# A minibinder for a halobacterial pentapeptide repeat protein

A leucine near the C terminus stands out on this face of the target, a pentapeptide repeat-containing protein from Halobacteria. It forms a hydrophobic knob at one end of a surface rich in arginine, lysine, threonine and asparagine. The starting design was a 68-residue minibinder with three helices.

Target sequence: MSDSDYKIPNDDDVSPDDIHPGADLAGANLSKALLAEADLAGANLSGAVLTRASLREANLVEADLSDAKLNRAVFREANLTEANLSNASLTTTNLTGADLSDADLTDARCPAADVSDADLTGANVSDAHLLNY

Starting binder: SLDRVYEMMKGLTIEELKAMKKDIEESLGYDPDYDEEYVDDSGDYQRYLIARILLEQLKELIKEKEAQ

Here is the predicted structure of the unmutated complex.
């Protein structure tokens, strides 16, 4: 998926050109965004709203998703290695096949999140709520 | 298995239940009507329905804990 295929329908201050490694997207309204295969390694997505967004197969290695709102979002086969997901809202989030190795899920709220076939090796899940793995 | 999720929710504190309820209310309030525009995943409607079911379950559990 090229930069021209990204859609960001709910934040007028974010364009496809803003979607890159190390991006500063803190607090951005990325609800319903179509960002499949995006390279957001090391991006700051803290507090971002990603409700119903698609980030399938995205690269989010070491991304900061702390306090993010990810309800109903799709991260199918995304790379979330070493990502910070602390205190994130993950109700019904699709994480199938995602690489969550060494991710921080401390205090994340995960009712009905789908982590089928996800890699949780080394992830901090001790304080995650309702993660069903 | 929503039945398993419901049983796990019974073990949470009222504060944890309220935080989850707020998460879901904010999510559904952001998209108050279901629409298919920008849907990239065939399971989106099912996740919407699950979120609504979870919201009603959370409301019931909070009411029960407040009555104790």

All structures and outcomes here were computed, by predicting each complex and scoring its interface, and none was measured. Each step was made on the best design so far, the current lead, and compared with it.

## The long loop and its neighbours

The first step was Y34A, in the binder's long loop between helices 2 and 3, where the tyrosine only grazed target R52 and R72. Computed binding went down. Alanine made no lasting contact, and although binder S27 and R47 picked up target R72, binder D35 lost its backbone hydrogen bond to target R52 and binder D23 its packing on target R109. The ring may have helped to shape the loop.

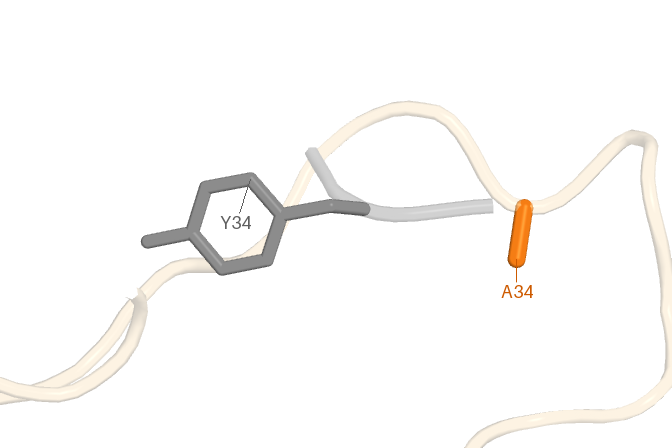
Y34A, with the old binder laid onto the new pose, the old side chain gray and the new one orange; target residues, blue in these close-ups, are too distant to appear here. Throughout, dashed lines are the polar contacts of just the one model drawn; the discussion ignores those that don't recur across predictions.

R4L+Y38F altered a binder arginine that hydrogen-bonded to target N132 and a tyrosine lying against target K7, P9, K32 and L34. Predicted binding was essentially unchanged, and the pair was not kept. Leucine only brushed N132, while phenylalanine held the tyrosine's contacts except L34. Unless the changes offset each other, neither the arginine's hydrogen bond nor the tyrosine's hydroxyl seemed to contribute much.

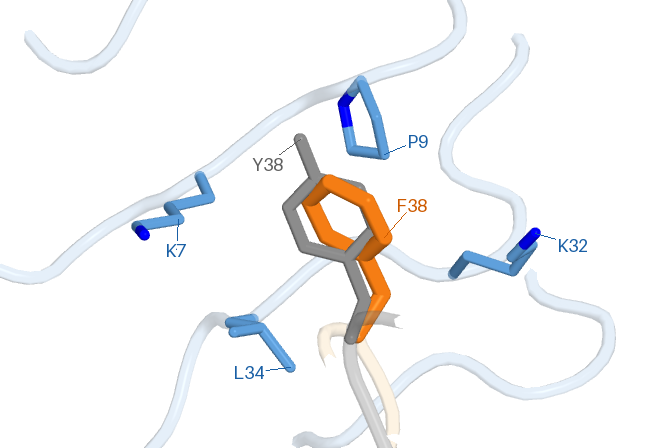
Y38F beside target K7, P9, K32 and L34.

Y38F+L54W repeated that loop change and enlarged a helix 3 leucine resting on target P111. This variant scored below the current lead. Tryptophan covered target P111 and A112, but the binder shifted, its F38 left the tyrosine's patch, and its D35 lost its links to target K32 and R52. As Y38F had been tolerated in the previous pair, the bulky tryptophan was the likelier cause, though it was never tested alone.

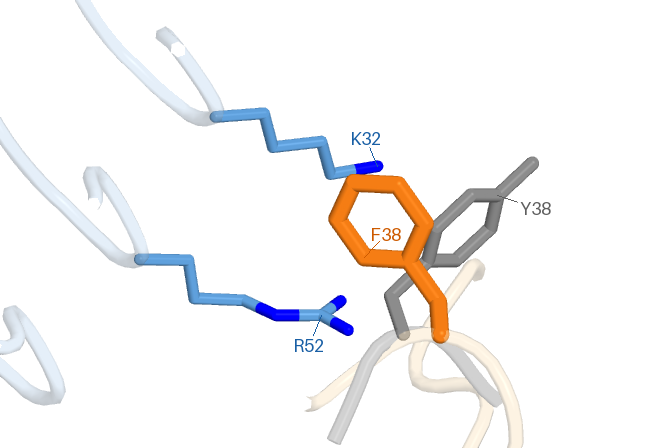
Y38F with target K32 and R52, the old binder laid onto the new pose.

Y34V put a branched hydrophobic residue in place of the tyrosine at the fringe of target R52 and R72. The modelled interaction got weaker. Valine found no stable partner, binder M20 lost target H129, and the backbone hydrogen bond from binder D35 to target R52 disappeared again. That shared loss suggested that neither small side chain could support the loop as the ring did.

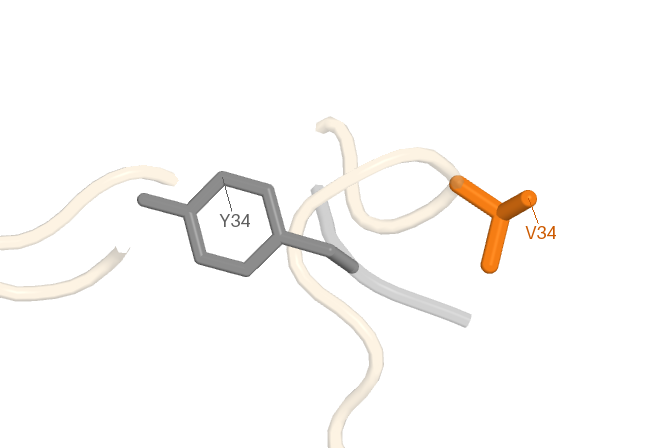
Y34V, with the old binder laid onto the new pose and no target residue near enough to draw.

Further along the loop, D41Q lengthened and neutralized an aspartate that sat against target V74. Predicted binding was weaker, and the binder could not be placed reliably. Losing a negative charge near a basic surface may have mattered, but there were no trustworthy contacts to confirm it.

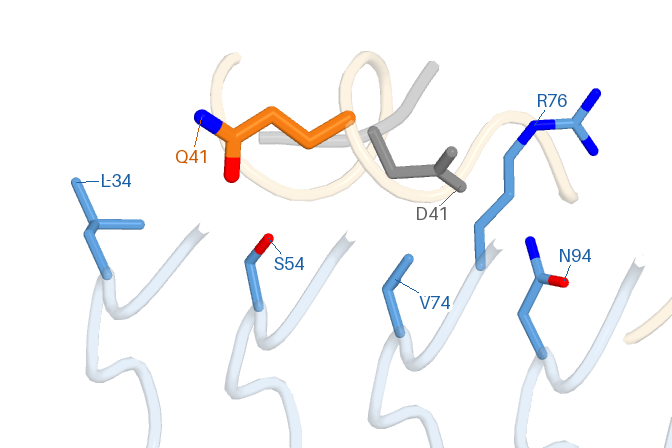
D41Q among target L34, S54, V74, R76 and N94.

## The helical face

R47E reversed the charge of a helix 3 residue that leaned on target T92. Computed binding went down sharply, leaving no dependable pose. An acid might seem suited to so many target arginines, but this one was close to binder D44, and repulsion or the loss of arginine's long packing surface could have outweighed any attraction.

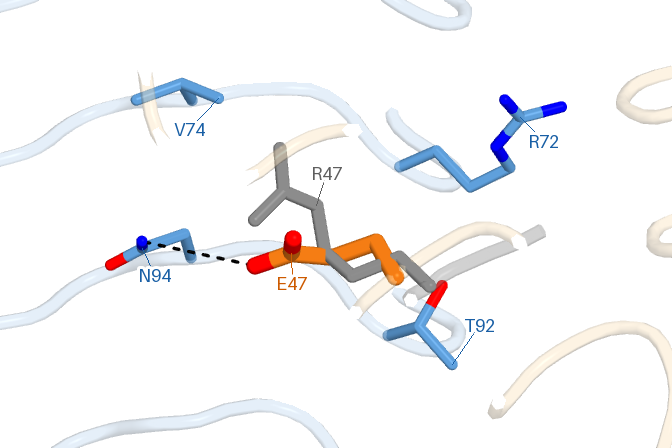
R47E near target R72, V74, T92 and N94.

M20A trimmed a helix 2 methionine in contact with target R109, P111, H129 and L130. The design scored above the current lead and replaced it. Alanine hardly reached L130, but the binder settled differently, bringing its V5 onto target L130 and N132 and its I24 onto target P111. Binder D23 gave up some packing, and binder D35 its salt bridge to target K32. Methionine, for all its contacts, may have held the helices in a less favorable position.

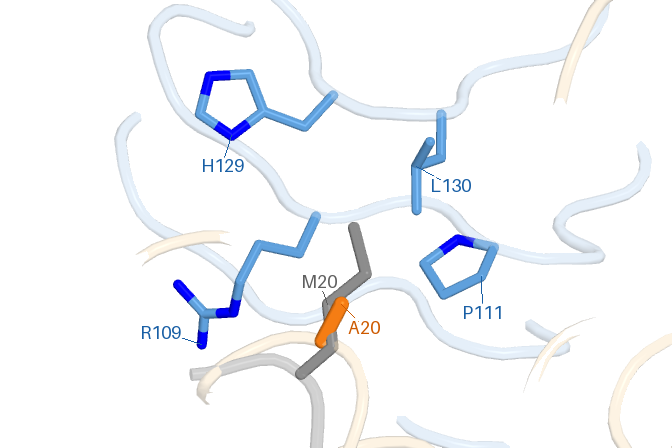
M20A facing target R109, P111, H129 and L130.

With A20 carried forward, M9F placed a ring where a helix 1 methionine met target L130. The modelled interaction became much weaker, and the binding arrangement was uncertain. A rigid phenylalanine perhaps could not fit where the flexible chain had.

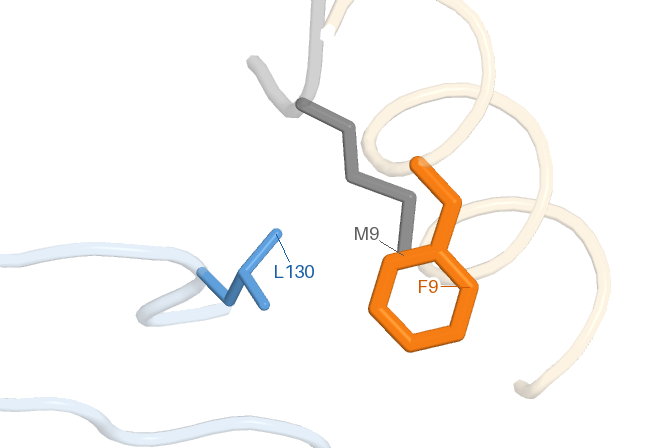
M9F next to target L130.

On helix 3, I50M replaced an isoleucine that now touched target A112. Computed binding fell. Methionine touched the same residue, so the contacts did not explain the difference.

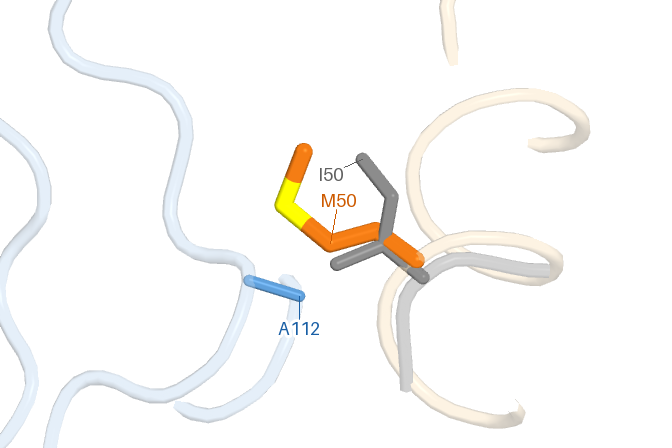
I50M next to target A112.

A19E+D40N changed a helix 2 alanine that skimmed target R109 and a loop aspartate that lay against target R56 and formed a salt bridge with target R76. Together they weakened predicted binding. Glutamate reached R109, but asparagine had no persistent contact, and binder G29 lost its backbone hydrogen bonds to target R52 and R72. The missing salt bridge was a plausible cause, although the changes were not separated.

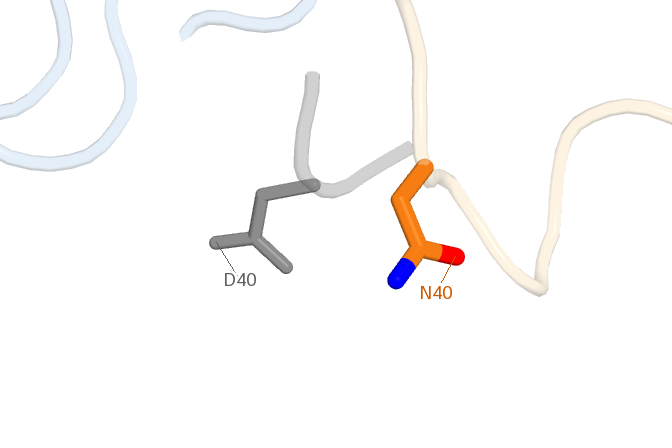
D40N, with the old binder laid onto the new pose and no target residue within drawing range.

## Around target L130 and R109

M9K introduced a charge at the methionine beside target L130. It scored below the current lead. Lysine still lay against L130, but farther away binder G29 lost its bond to target R72 and binder D40 its packing on target R56. Taken with M9F, this suggested that the position suited a side chain both flexible and nonpolar.

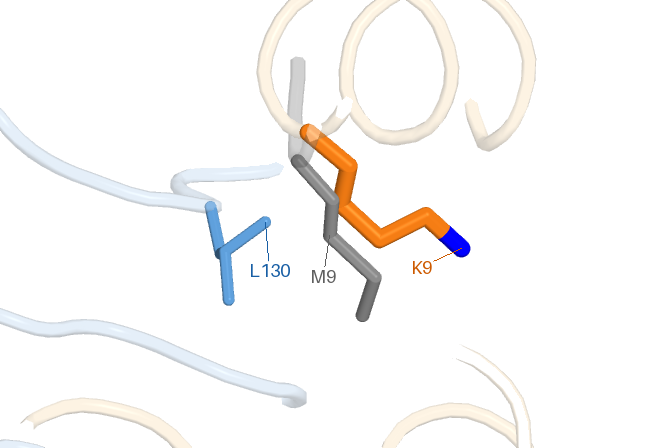
M9K beside target L130.

In E16D+D23F, a binder glutamate touching target H129 was shortened, and a ring replaced the aspartate that hydrogen-bonded to target S89 and paired with target R109. Predicted binding was far weaker, with no reliable placement of the binder. Phenylalanine could supply neither polar interaction, a likely cost, though E16D may have contributed.

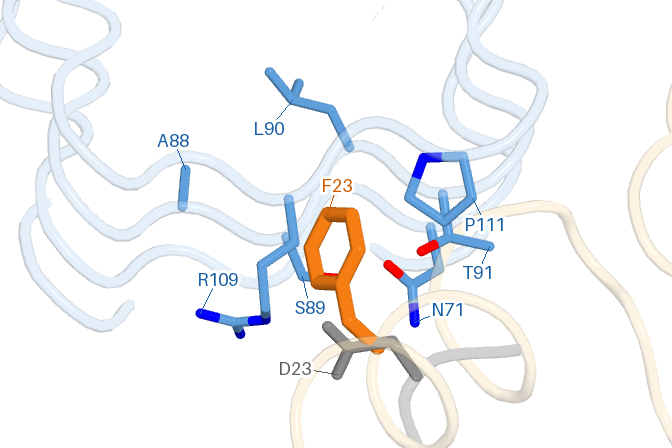
D23F laid onto the earlier design's pose, with target residues including N71, S89, T91 and R109.

M8D+D23L put an acid at the helix 1 methionine resting on target L130, and a leucine at the aspartate that engaged target S89 and R109. Computed binding dropped steeply, and no convincing pose emerged. Either change could have been responsible, since one set a charge against a hydrophobic knob and the other took away an arginine's counter-charge.

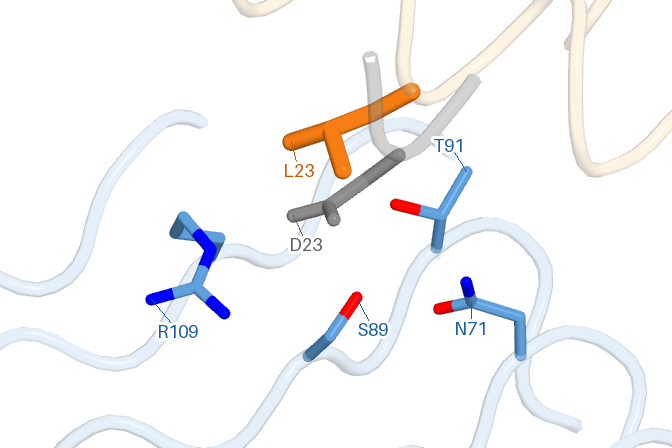
D23L with target N71, S89, T91 and R109.

L12F enlarged the leucine in the binder's short loop after helix 1, which contacted target H129 and L130. The variant scored far below the current lead, and its position on the target was uncertain. As with M9F, there may have been too little room for a phenyl ring in this corner.

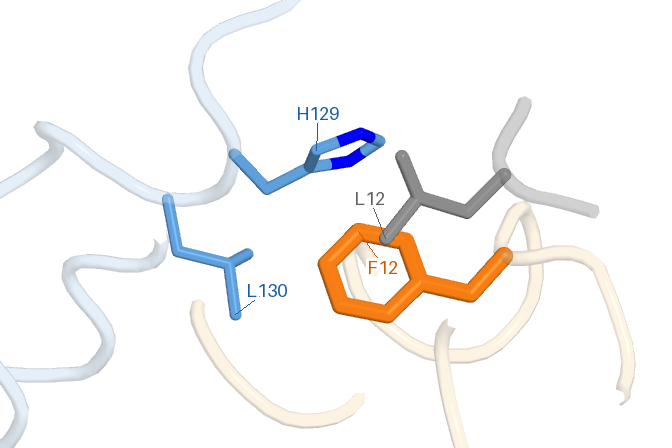
L12F beside target H129 and L130.

## The polar middle of the site

Y30E replaced a tyrosine at the end of helix 2 that made only glancing contact with target R52. The modelled interaction weakened. Glutamate settled on target T51 without forming a salt bridge, while binder G29 lost its backbone bonds to target R52 and R72 and binder Y38 slipped off target L34. The tyrosine may have steadied the entrance to the long loop.

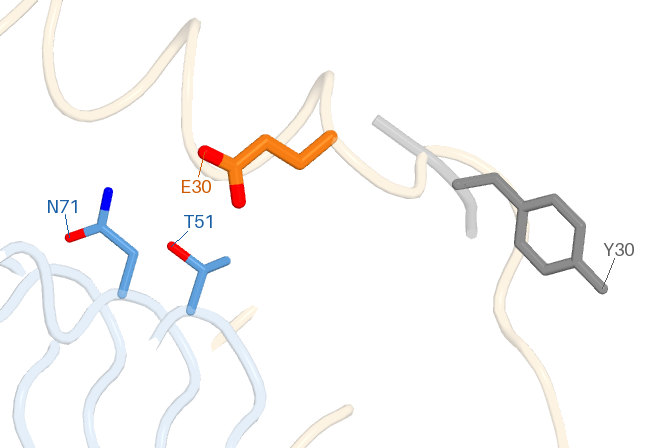
Y30E with target T51 and N71, the old binder laid onto the new pose.

A20H+A51E extended two binder alanines, the first just reaching target L130 and the second target T92 and A112. Computed binding went up, and this became the current lead. In a shifted pose, histidine lay against target R109, P111 and L130, while glutamate hydrogen-bonded to target N71 and contacted R72 and T91. Binder D23 also regained its packing on target S89 and R109. The flat histidine may have fitted where methionine was awkward, and an acid suited the surroundings of R72, but neither could be credited alone.

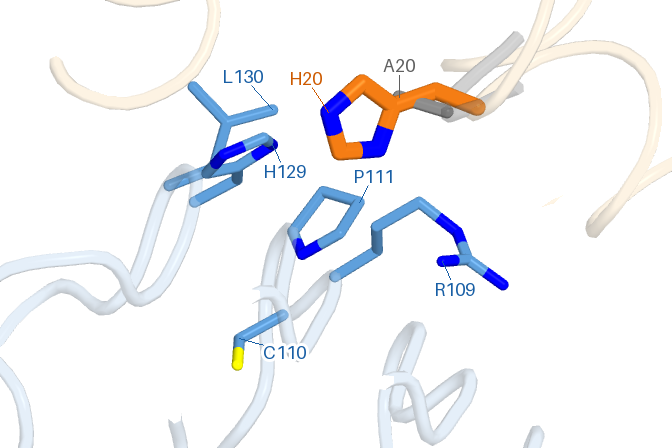
A20H with target R109, C110, P111, H129 and L130.

E26Y exchanged the helix 2 glutamate paired with target K69 for an aromatic residue. Predicted binding was weaker. Tyrosine rested on target V49 and K69, but that packing apparently did not repay the lost salt bridge.

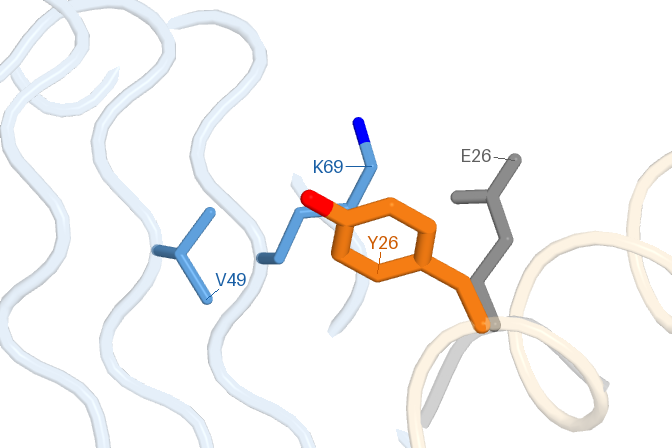
E26Y beside target V49 and K69.

E51D shortened the newly added glutamate, which touched target N71, R72 and T91. The result scored below the current lead. Aspartate stayed against R72 but hydrogen-bonded to target T92 in place of N71, and lost T91. With the charge unchanged, reach was probably what mattered.

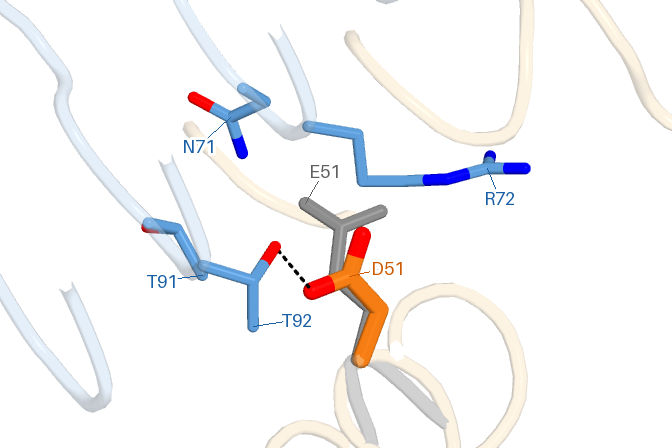
E51D among target N71, R72, T91 and T92.

## Helix 1 and the target's C terminus

M8Q gave the methionine on target L130 a neutral, polar replacement of similar length. The modelled interaction got much stronger, and the change was kept. Glutamine preserved the L130 contact and added a hydrogen bond to target N132. Elsewhere, binder S27 gained hydrogen bonds to target R72 and binder Y34 settled on target R52, while losses included binder M9's contact with L130 and binder D44's salt bridge to R72. Glutamine's stem and amide tip seemed to suit the neighbouring leucine and asparagine, as the shorter, charged aspartate tried with D23L may not have.

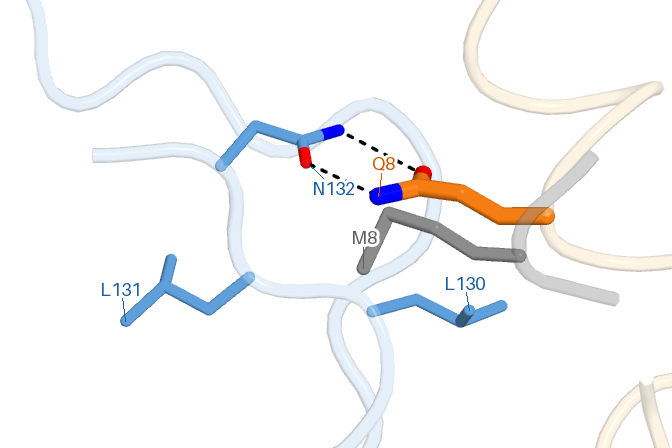
M8Q with target L130, L131 and N132.

## The interface as a whole

The best design carried M8Q+M20H+A51E relative to the start. Its predicted binding was far stronger, and its interface was modelled with confidence.

Final binder: SLDRVYEQMKGLTIEELKAHKKDIEESLGYDPDYDEEYVDDSGDYQRYLIERILLEQLKELIKEKEAQ

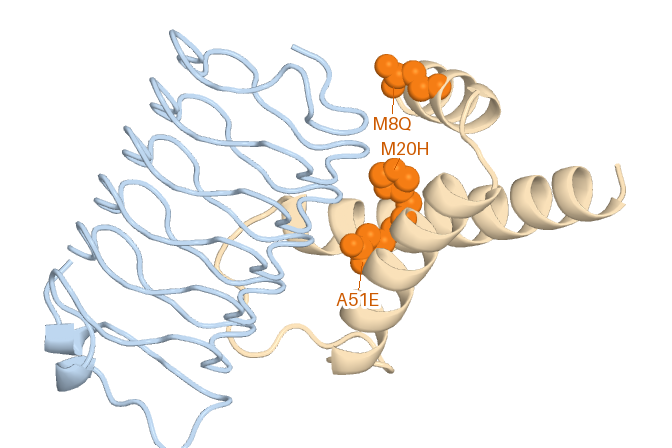
The final complex, with the target pale blue, the binder pale orange and the side chains that differ from the start as orange spheres.

Around target L130, the predictions favored side chains of moderate size: binder Q8, which also bonded to target N132, along with M9 and L12. Phenylalanine at 9 or 12 and lysine at 9 were best avoided. At binder position 20, alanine did better than methionine, and histidine did better still when accompanied by E51.

Across the polar middle, they favored well-placed acids: binder D23 for target S89 and R109, binder E26 for target K69, and the full length of binder E51 for target N71 and R72. Hydrophobic or aromatic replacements at 23 and 26 fared poorly, though those at 23 came only in pairs. Extra negative charge was no general remedy, since glutamate in place of binder Y30 or R47 lowered computed binding.

In the long loop, the predictions favored keeping the binder's acids, including D41 and probably D40, with a ring at 38 against target K7, P9 and K32. They also favored tyrosine over a small side chain at 34, where even a residue with little initial contact appeared to hold its neighbours against the target.